Fitting a minibinder to a DinB superfamily protein

The surface covered by the binder combined helices bearing histidines and phenylalanines with several neighboring loops. It belonged to a DinB superfamily protein from Bacteroidota.

The target: MSFSIIEQLMLRDLQKCIAEVNAYTSDEHLWSVPQGVLNSGGTLALHMAGNLQHFMGHILGGTDYLRDREREFNVRNLTRAEVITEMEKAIIAVKHAFTQITGTDPNALFPDTLFGPDKTVAEILHMLLTHLSYHLGQLNYHRRITTIS

The starting binder, 74 residues long: QSHANYAGLSPKEVGAVLKEVFREYKESGIKEESVLKAAIARVLKGHTSDEKYEIMQEVKDDPELAANVFEVLL

Structure prediction before any mutation:
Amino acid sequence: MSFSIIEQLMLRDLQKCIAEVNAYTSDEHLWSVPQGVLNSGGTLALHMAGNLQHFMGHILGGTDYLRDREREFNVRNLTRAEVITEMEKAIIAVKHAFTQITGTDPNALFPDTLFGPDKTVAEILHMLLTHLSYHLGQLNYHRRITTIS
Amino acid sequence: QSHANYAGLSPKEVGAVLKEVFREYKESGIKEESVLKAAIARVLKGHTSDEKYEIMQEVKDDPELAANVFEVLL
């Protein structure tokens, strides 16, 4: 119950990511890296999807997802539809994770120590949400820069 | 080049390696942060979550390096 707002915001921002990917005018633009930009929109989308499939799906939800973070940054040849499919898997992972943690005390410790042994489930959920929203902002501007009409 | 597998180093030793990697990056004139982050990821490979957290503590005195390491953990 206490997690419903965080879930709604994560799903809202993931849907916005899908809309942004779909709004590129070509698959080539999705992977361009203009001067002053570190990551293409495709890379940003794959990274957000991998991050959430790992921390939400695997760590919280107990799925067998095996993250390859390096591939999130090295893949250059997927279509917009293929990237959208990966983001849809992240939506499934987020929904699944929230069903698995129903009734969990928000102050319970996060079941992985990567970010610290004292981090709570609530703290990590907020960090993951802010990370998603941050990259959504980068994705929106990458799309605008690469699709100027 | 050494046969170093960084996974055999203590968090303090890995922190020192990351500081050296960052210093070399800054001196190189290379501006692509993706190059720096790839090097950081390679150094962190094979460490446990507990070790990566401890390594993070070892580099916190350099905010720019710490931010790049944190990004690699996400």
């Amino acid at each position: 119950m206490s997690f419903s707002i965080i879930e709604q915001l994560m799903l809202r921002d993931l849907q916005k990511c899908i809309a942004e990917v779909n709004a590129y005018t070509s698959d080539e633009h999705l992977w361009s890296v203009p001067q002053g930009v570190l990551n293409s929109g495709g890379t940003l989308a794959l990274h957000m999807a991998g991050n959430l499939q790992h921390f939400m799906g695997h760590i919280l939800g107990g799925t067998d997802y095996l993250r390859d973070r390096e591939r999130e940054f090295n893949v250059r040849n997927l279509t917009r539809a293929e990237v959208i499919t990966e983001m849809e898997k992240a939506i499934i992972a987020v929904k699944h994770a929230f069903t698995q943690i129903t009734g969990t005390d928000p102050n319970a410790l996060f079941p992985d120590t990567l970010f610290g042994p004292d981090k709570t489930v609530a703290e990590i959920l907020h960090m993951l949400l802010t990370h998603l929203s941050y990259h959504l902002g980068q994705l929106n501007y990458h799309r605008r820069i690469t699709t100027i009409s | 080049q050494s046969h170093a597998n960084y996974a055999g180093l203590s968090p303090k030793e890995v922190g020192a390696v990351l500081k050296e990697v960052f210093r070399e990056y800054k001196e190189s004139g290379i501006k692509e942060e993706s190059v720096l982050k790839a090097a950081i990821a390679r150094v962190l490979k094979g460490h446990t979550s507990d070790e990566k957290y401890e390594i993070m503590q070892e580099v916190k005195d350099d905010p720019e390096l710490a931010a790049n390491v944190f990004e690699v953990l996400l």

Every structure and binding outcome here was predicted by computer, and none was measured.

At the start, the binder's helix 3 lay along the target loop from Asp112 to Pro117, its helix 2 touched Leu38, and its C-terminal end reached Arg69, Phe115 and His131. Each mutant was compared with the parent, the best design up to that point.

The short version for E33Q + M56R was better predicted binding. In helix 2, Glu33 had packed on target Leu38, which the neutral Gln33 only brushed. In helix 3, Met56 had lacked a steady partner, while Arg56 grazed target Leu114 and Phe115. Such faint contacts did not explain the gain. Both replacements were carried forward.

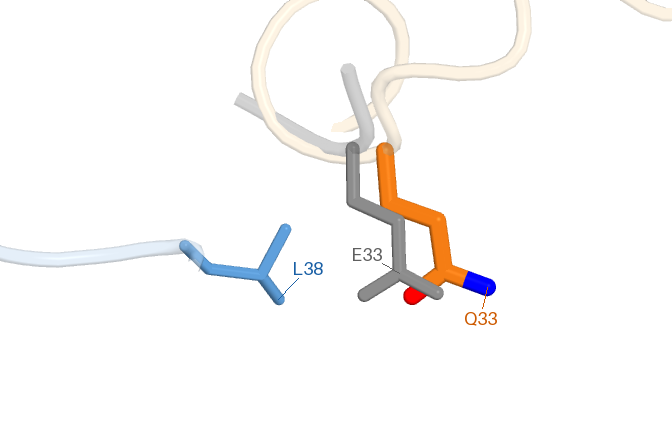
E33Q beside target Leu38, with the old side chain gray, the new one orange and target residues blue. Only one of the repeated predictions is pictured each time, with dashes for its possible hydrogen bonds; the discussion ignores those that don't recur across predictions.

With K52Y + Y53I, the binder was predicted to grip more tightly than the parent. In helix 3, Tyr52 took over from lysine against target Leu114, its ring plausibly a better partner for leucine. Ile53 merely skimmed the loop where tyrosine had packed on Phe115, Gly116 and Pro117. Elsewhere, binder Glu32 gained a salt bridge to target Arg76. This mutant became the parent.

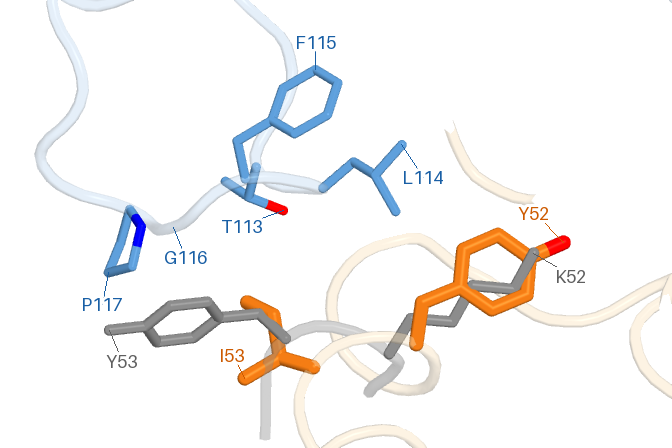
K52Y + Y53I along target residues Thr113 to Pro117.

In the predictions, R42H appeared neutral. Arg42 in helix 2 had formed a salt bridge with target Glu70. Histidine kept the packing and made a hydrogen bond instead, while binder Lys45 picked up a salt bridge to Glu70, perhaps compensating. The parent stayed.

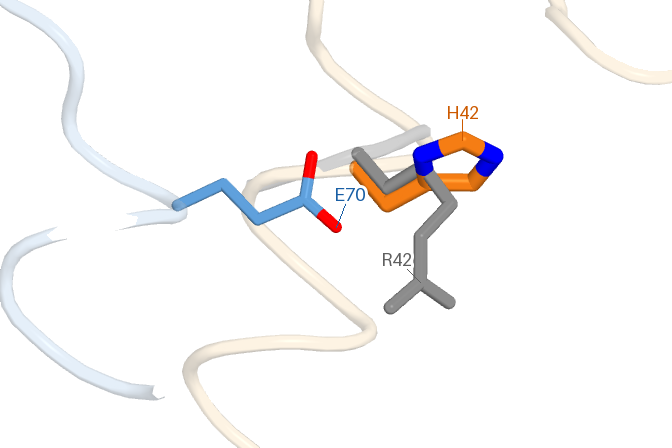
R42H beside target Glu70.

For I53Q + E71H, the forecast was little change. Gln53 touched the target loop as lightly as isoleucine had. In helix 4, Glu71 had hydrogen-bonded to target His47, His131 and His135; His71 lost the His131 bond but kept the others and added ring packing, possibly an even trade. Neither replacement was kept.

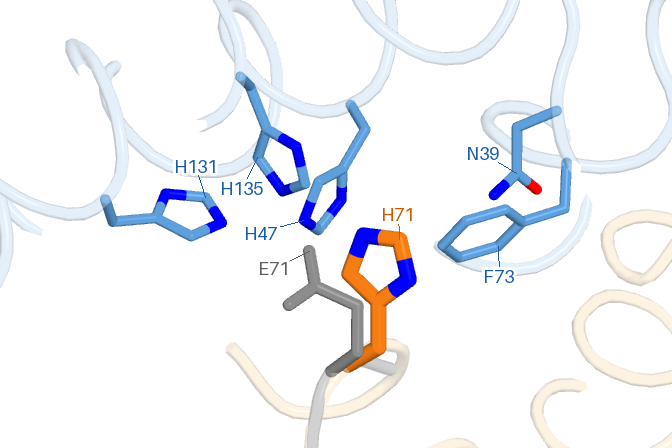
E71H among target Asn39, His47, Phe73, His131 and His135.

Once F70M + E71Y was made, the expected grip was far looser, and the binder could not be placed with confidence. Binder Phe70 had packed on target Phe115, next to Glu71 and its histidine partners. Losing the aromatic pairing or crowding the histidines with tyrosine could each have been responsible.

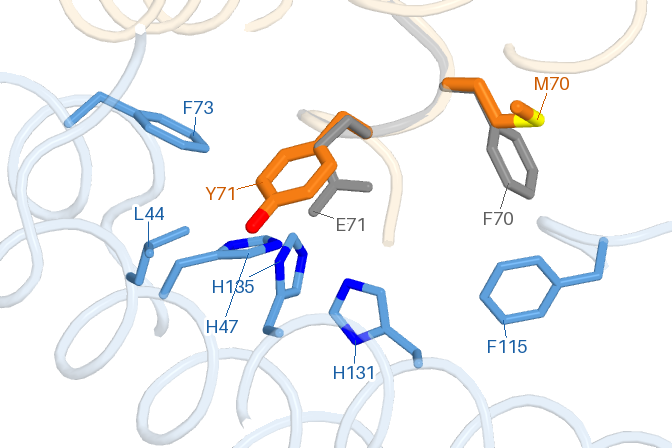
F70M + E71Y laid onto the earlier design's pose, near target His47, Phe115, His131 and His135.

K37A + Y52S appeared to compromise predicted binding severely, leaving no reliable arrangement of the complex. Binder Lys37 had rested on target Phe73, and Tyr52 on Leu114. Both replacements shortened side chains, presumably stripping cover from these hydrophobic patches, though their effects could not be separated.

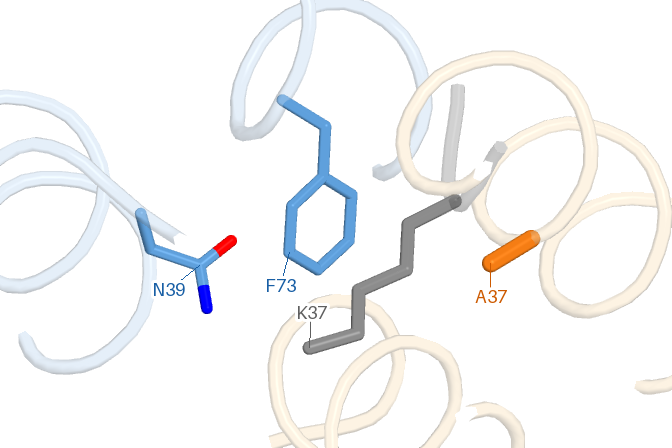
K37A laid onto the earlier design's pose, near target Asn39 and Phe73.

The prediction for K31L + E71R was much worse binding, with the binder's position unresolved. Lys31, in a binder loop, had scarcely reached target Leu38. Arginine at 71 brought a long, positive side chain where glutamate had bonded to the histidines. That was a plausible clash, but it was not tested alone.

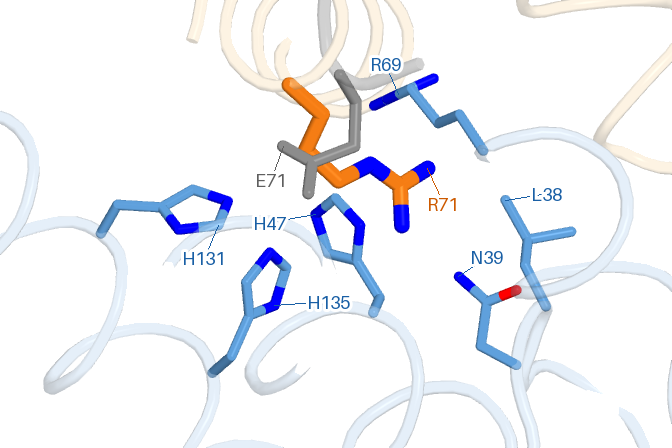
E71R with target His47, Arg69, His131 and His135.

With V72I alone, the modelled grip was looser than the parent's. Like valine, Ile72 in helix 4 packed on target Arg69 and Phe73 and kept a backbone hydrogen bond to Arg69. Its neighbor Glu71, however, lost its bonds to the histidines, suggesting that the extra carbon nudged the helix out of position.

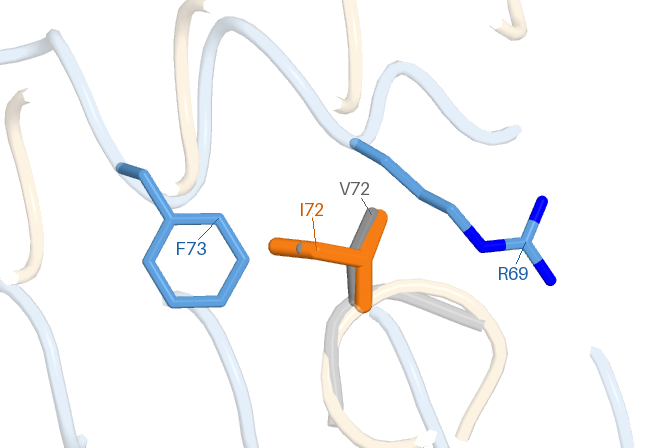
V72I against target Arg69 and Phe73.

I53F + L73I appeared neutral for predicted binding. Phe53 packed on target Phe115, Gly116 and Pro117, improving on isoleucine's glancing contact. In helix 4, Ile73 preserved leucine's packing on Leu114 and backbone bond to Arg69. Binder Leu74 came away from target Met127, which may have offset any gain. The parent was retained.

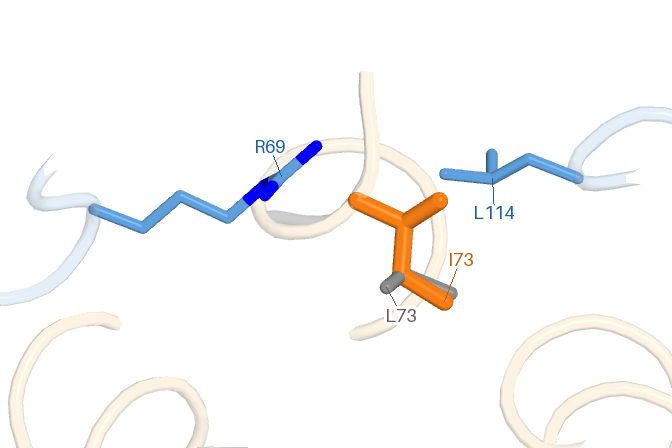
L73I between target Arg69 and Leu114.

In brief, E32S + V72L was predicted to give far weaker binding, and no dependable complex emerged. Glu32, in a binder loop, had packed on target Val33 and paired with Arg76, a salt bridge serine could not make. Leucine also enlarged position 72 against Arg69 and Phe73. Either change might have done the damage.

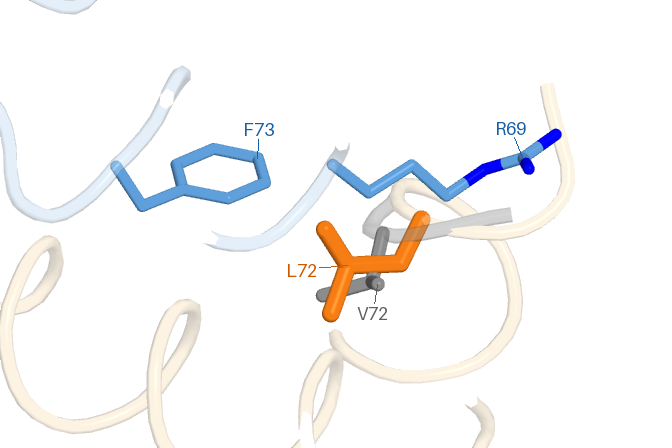
V72L laid onto the earlier design's pose, beside target Arg69 and Phe73.

After A38V + L73M, the binder was expected to hold about as tightly as the parent. In helix 2, Val38 extended alanine's contact with target Phe73 to Glu70 and Asn74, although binder Ser34 lost a backbone bond to Asn39. Met73 reproduced leucine's contacts. The added packing brought no evident benefit, and the pair was dropped.

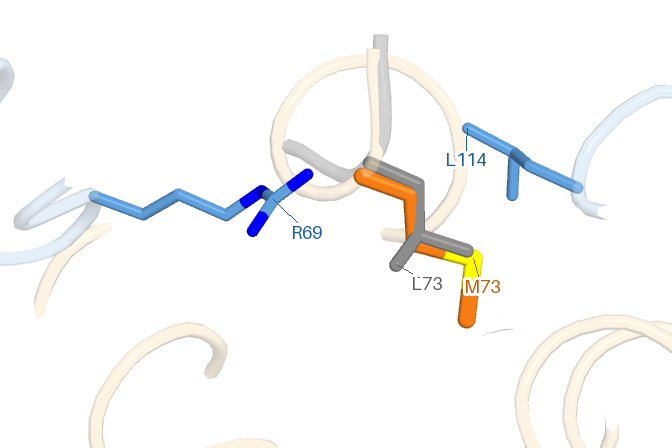
L73M between target Arg69 and Leu114.

V72A appeared to undermine predicted binding badly, and the binder found no convincing placement. Alanine lacked the methyl branches that valine had set against target Arg69 and Phe73. Given the isoleucine result, this site seemed to need a closely matched volume.

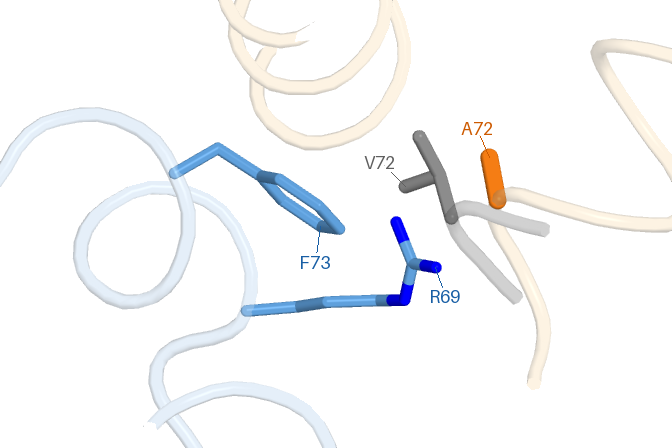
V72A near target Arg69 and Phe73.

The short answer for I53Y was a prediction of stronger binding. Where isoleucine had only skimmed, the restored tyrosine packed along target Leu114 to Pro117, a flat ring plausibly suiting this glycine- and proline-bearing loop. Binder Asp50 gained a backbone bond to Thr113, and Arg56 bonded to the backbone of Leu114. Phenylalanine had shown no gain, so the hydroxyl may have mattered, or the accompanying L73I may have masked a benefit. This mutant became the parent, and it implied that K52Y had driven the earlier joint improvement.

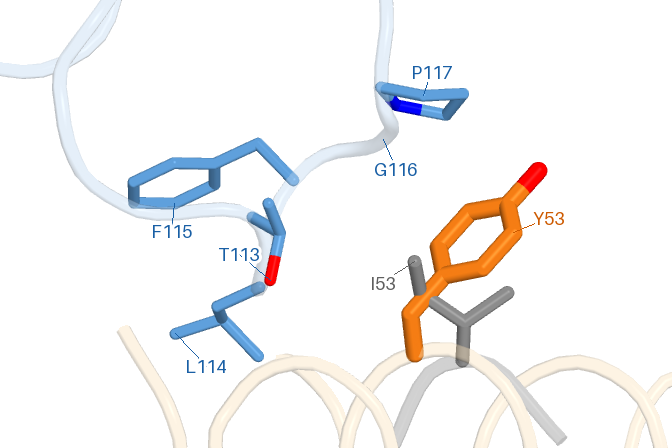
I53Y along target residues Thr113 to Pro117.

Once V72T was in place, the computed grip roughly matched the parent's. Thr72 kept the backbone bond to target Arg69 but lost valine's packing on Arg69 and Phe73. Since threonine has nearly valine's shape, size and branching seemed to count for more than hydrophobicity. Valine stayed.

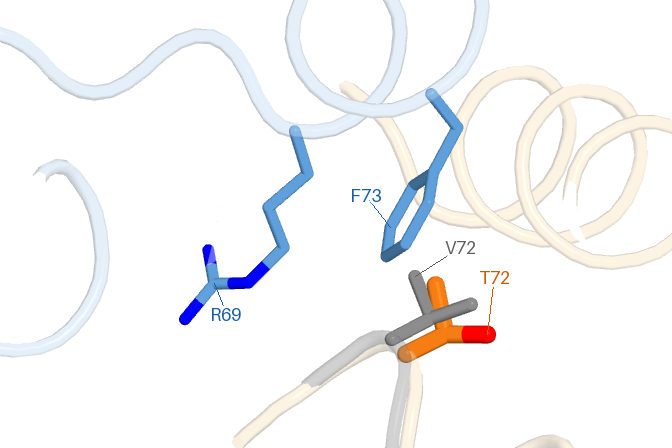
V72T beside target Arg69 and Phe73.

E71T appeared to leave predicted binding about the same. Thr71 only brushed target His47, giving up glutamate's hydrogen bonds to the histidines. The contacts did not explain this tolerance, but evidently those bonds were not indispensable. Glutamate was retained.

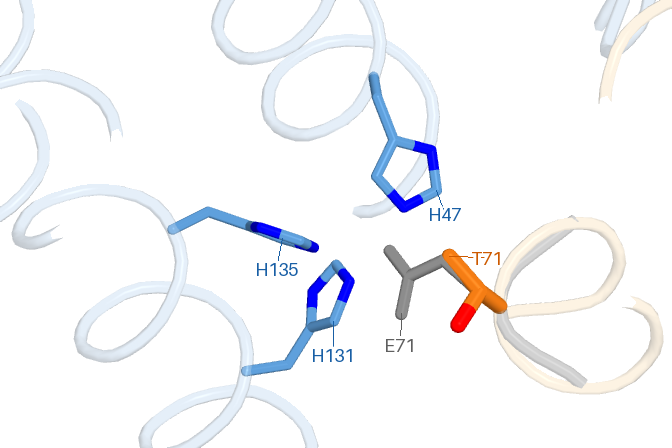
E71T facing target His47, His131 and His135.

The computed outlook for E71A + L73I was worse binding. Ala71 lost the histidine bonds and just grazed target His47 and Phe73. Ile73 still packed on Leu114 but lacked leucine's backbone bond to Arg67, and helix 3 loosened its contacts with Thr113 and Leu114. Small losses may have added up, and the pair was discarded.

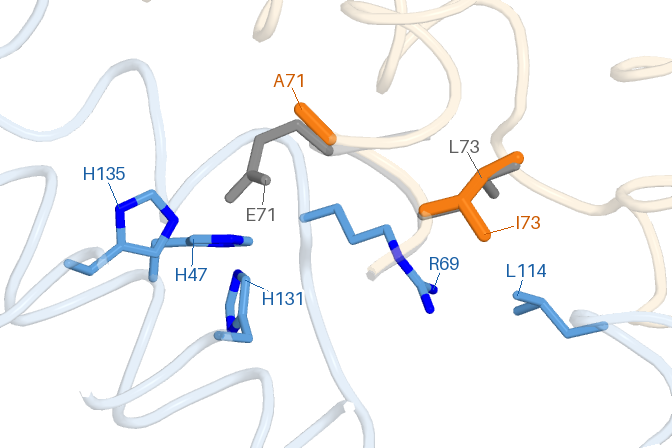
E71A + L73I with target His47, Arg69, Leu114, His131 and His135.

With A41E + S49G, the predicted hold was far weaker, and no trustworthy placement was found. Ala41 in helix 2 had packed on target Arg69 and Glu70, so glutamate there risked crowding and charge repulsion. Glycine in helix 3 removed the serine side chain beside its hydrogen-bond partner Asp112 and could have softened the helix. Either might have explained the loss.

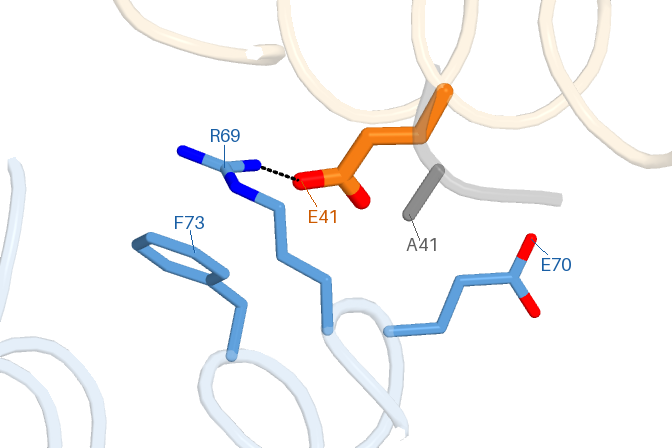
A41E near target Arg69, Glu70 and Phe73.

The best design overall therefore carried E33Q + K52Y + M56R, with Tyr53 back as it began. It was predicted to bind far better than the start, through a confidently modelled interface.

Its sequence: QSHANYAGLSPKEVGAVLKEVFREYKESGIKEQSVLKAAIARVLKGHTSDEYYEIRQEVKDDPELAANVFEVLL

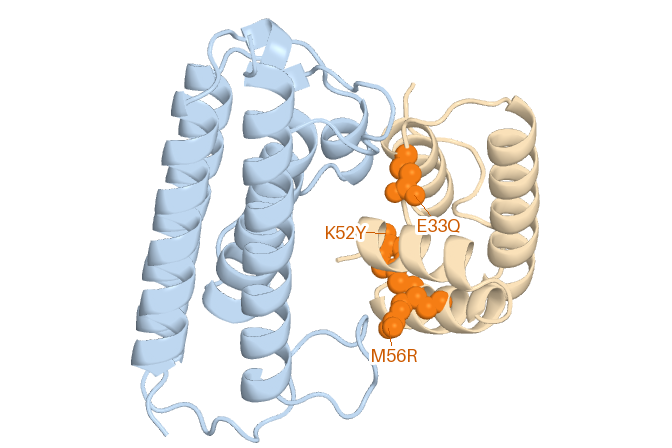
The whole final complex, with the target pale blue, the binder pale orange and side chains differing from the start as orange spheres.

For this target, the predictions favored tyrosines at binder positions 52 and 53 against the Leu114 to Pro117 loop, supported by hydrogen bonds from Ser49, Asp50 and Arg56. In helix 4, they favored a valine-shaped residue at 72, avoiding anything larger or smaller, and a modest polar residue at 71, where glutamate, histidine and threonine all served. Position 73 accepted several aliphatic side chains, with the backbone of residues 72 to 74 bonding to target Arg69, Arg67 and Asn51.

Less certainly, because the evidence came from paired replacements, the predictions favored keeping binder Glu32 opposite target Arg76, Lys37 on Phe73, a small Ala41 by Glu70, and Phe70 on Phe115. They also argued against tyrosine, arginine or alanine at 71, and against trimming the side chains at 49 and 52.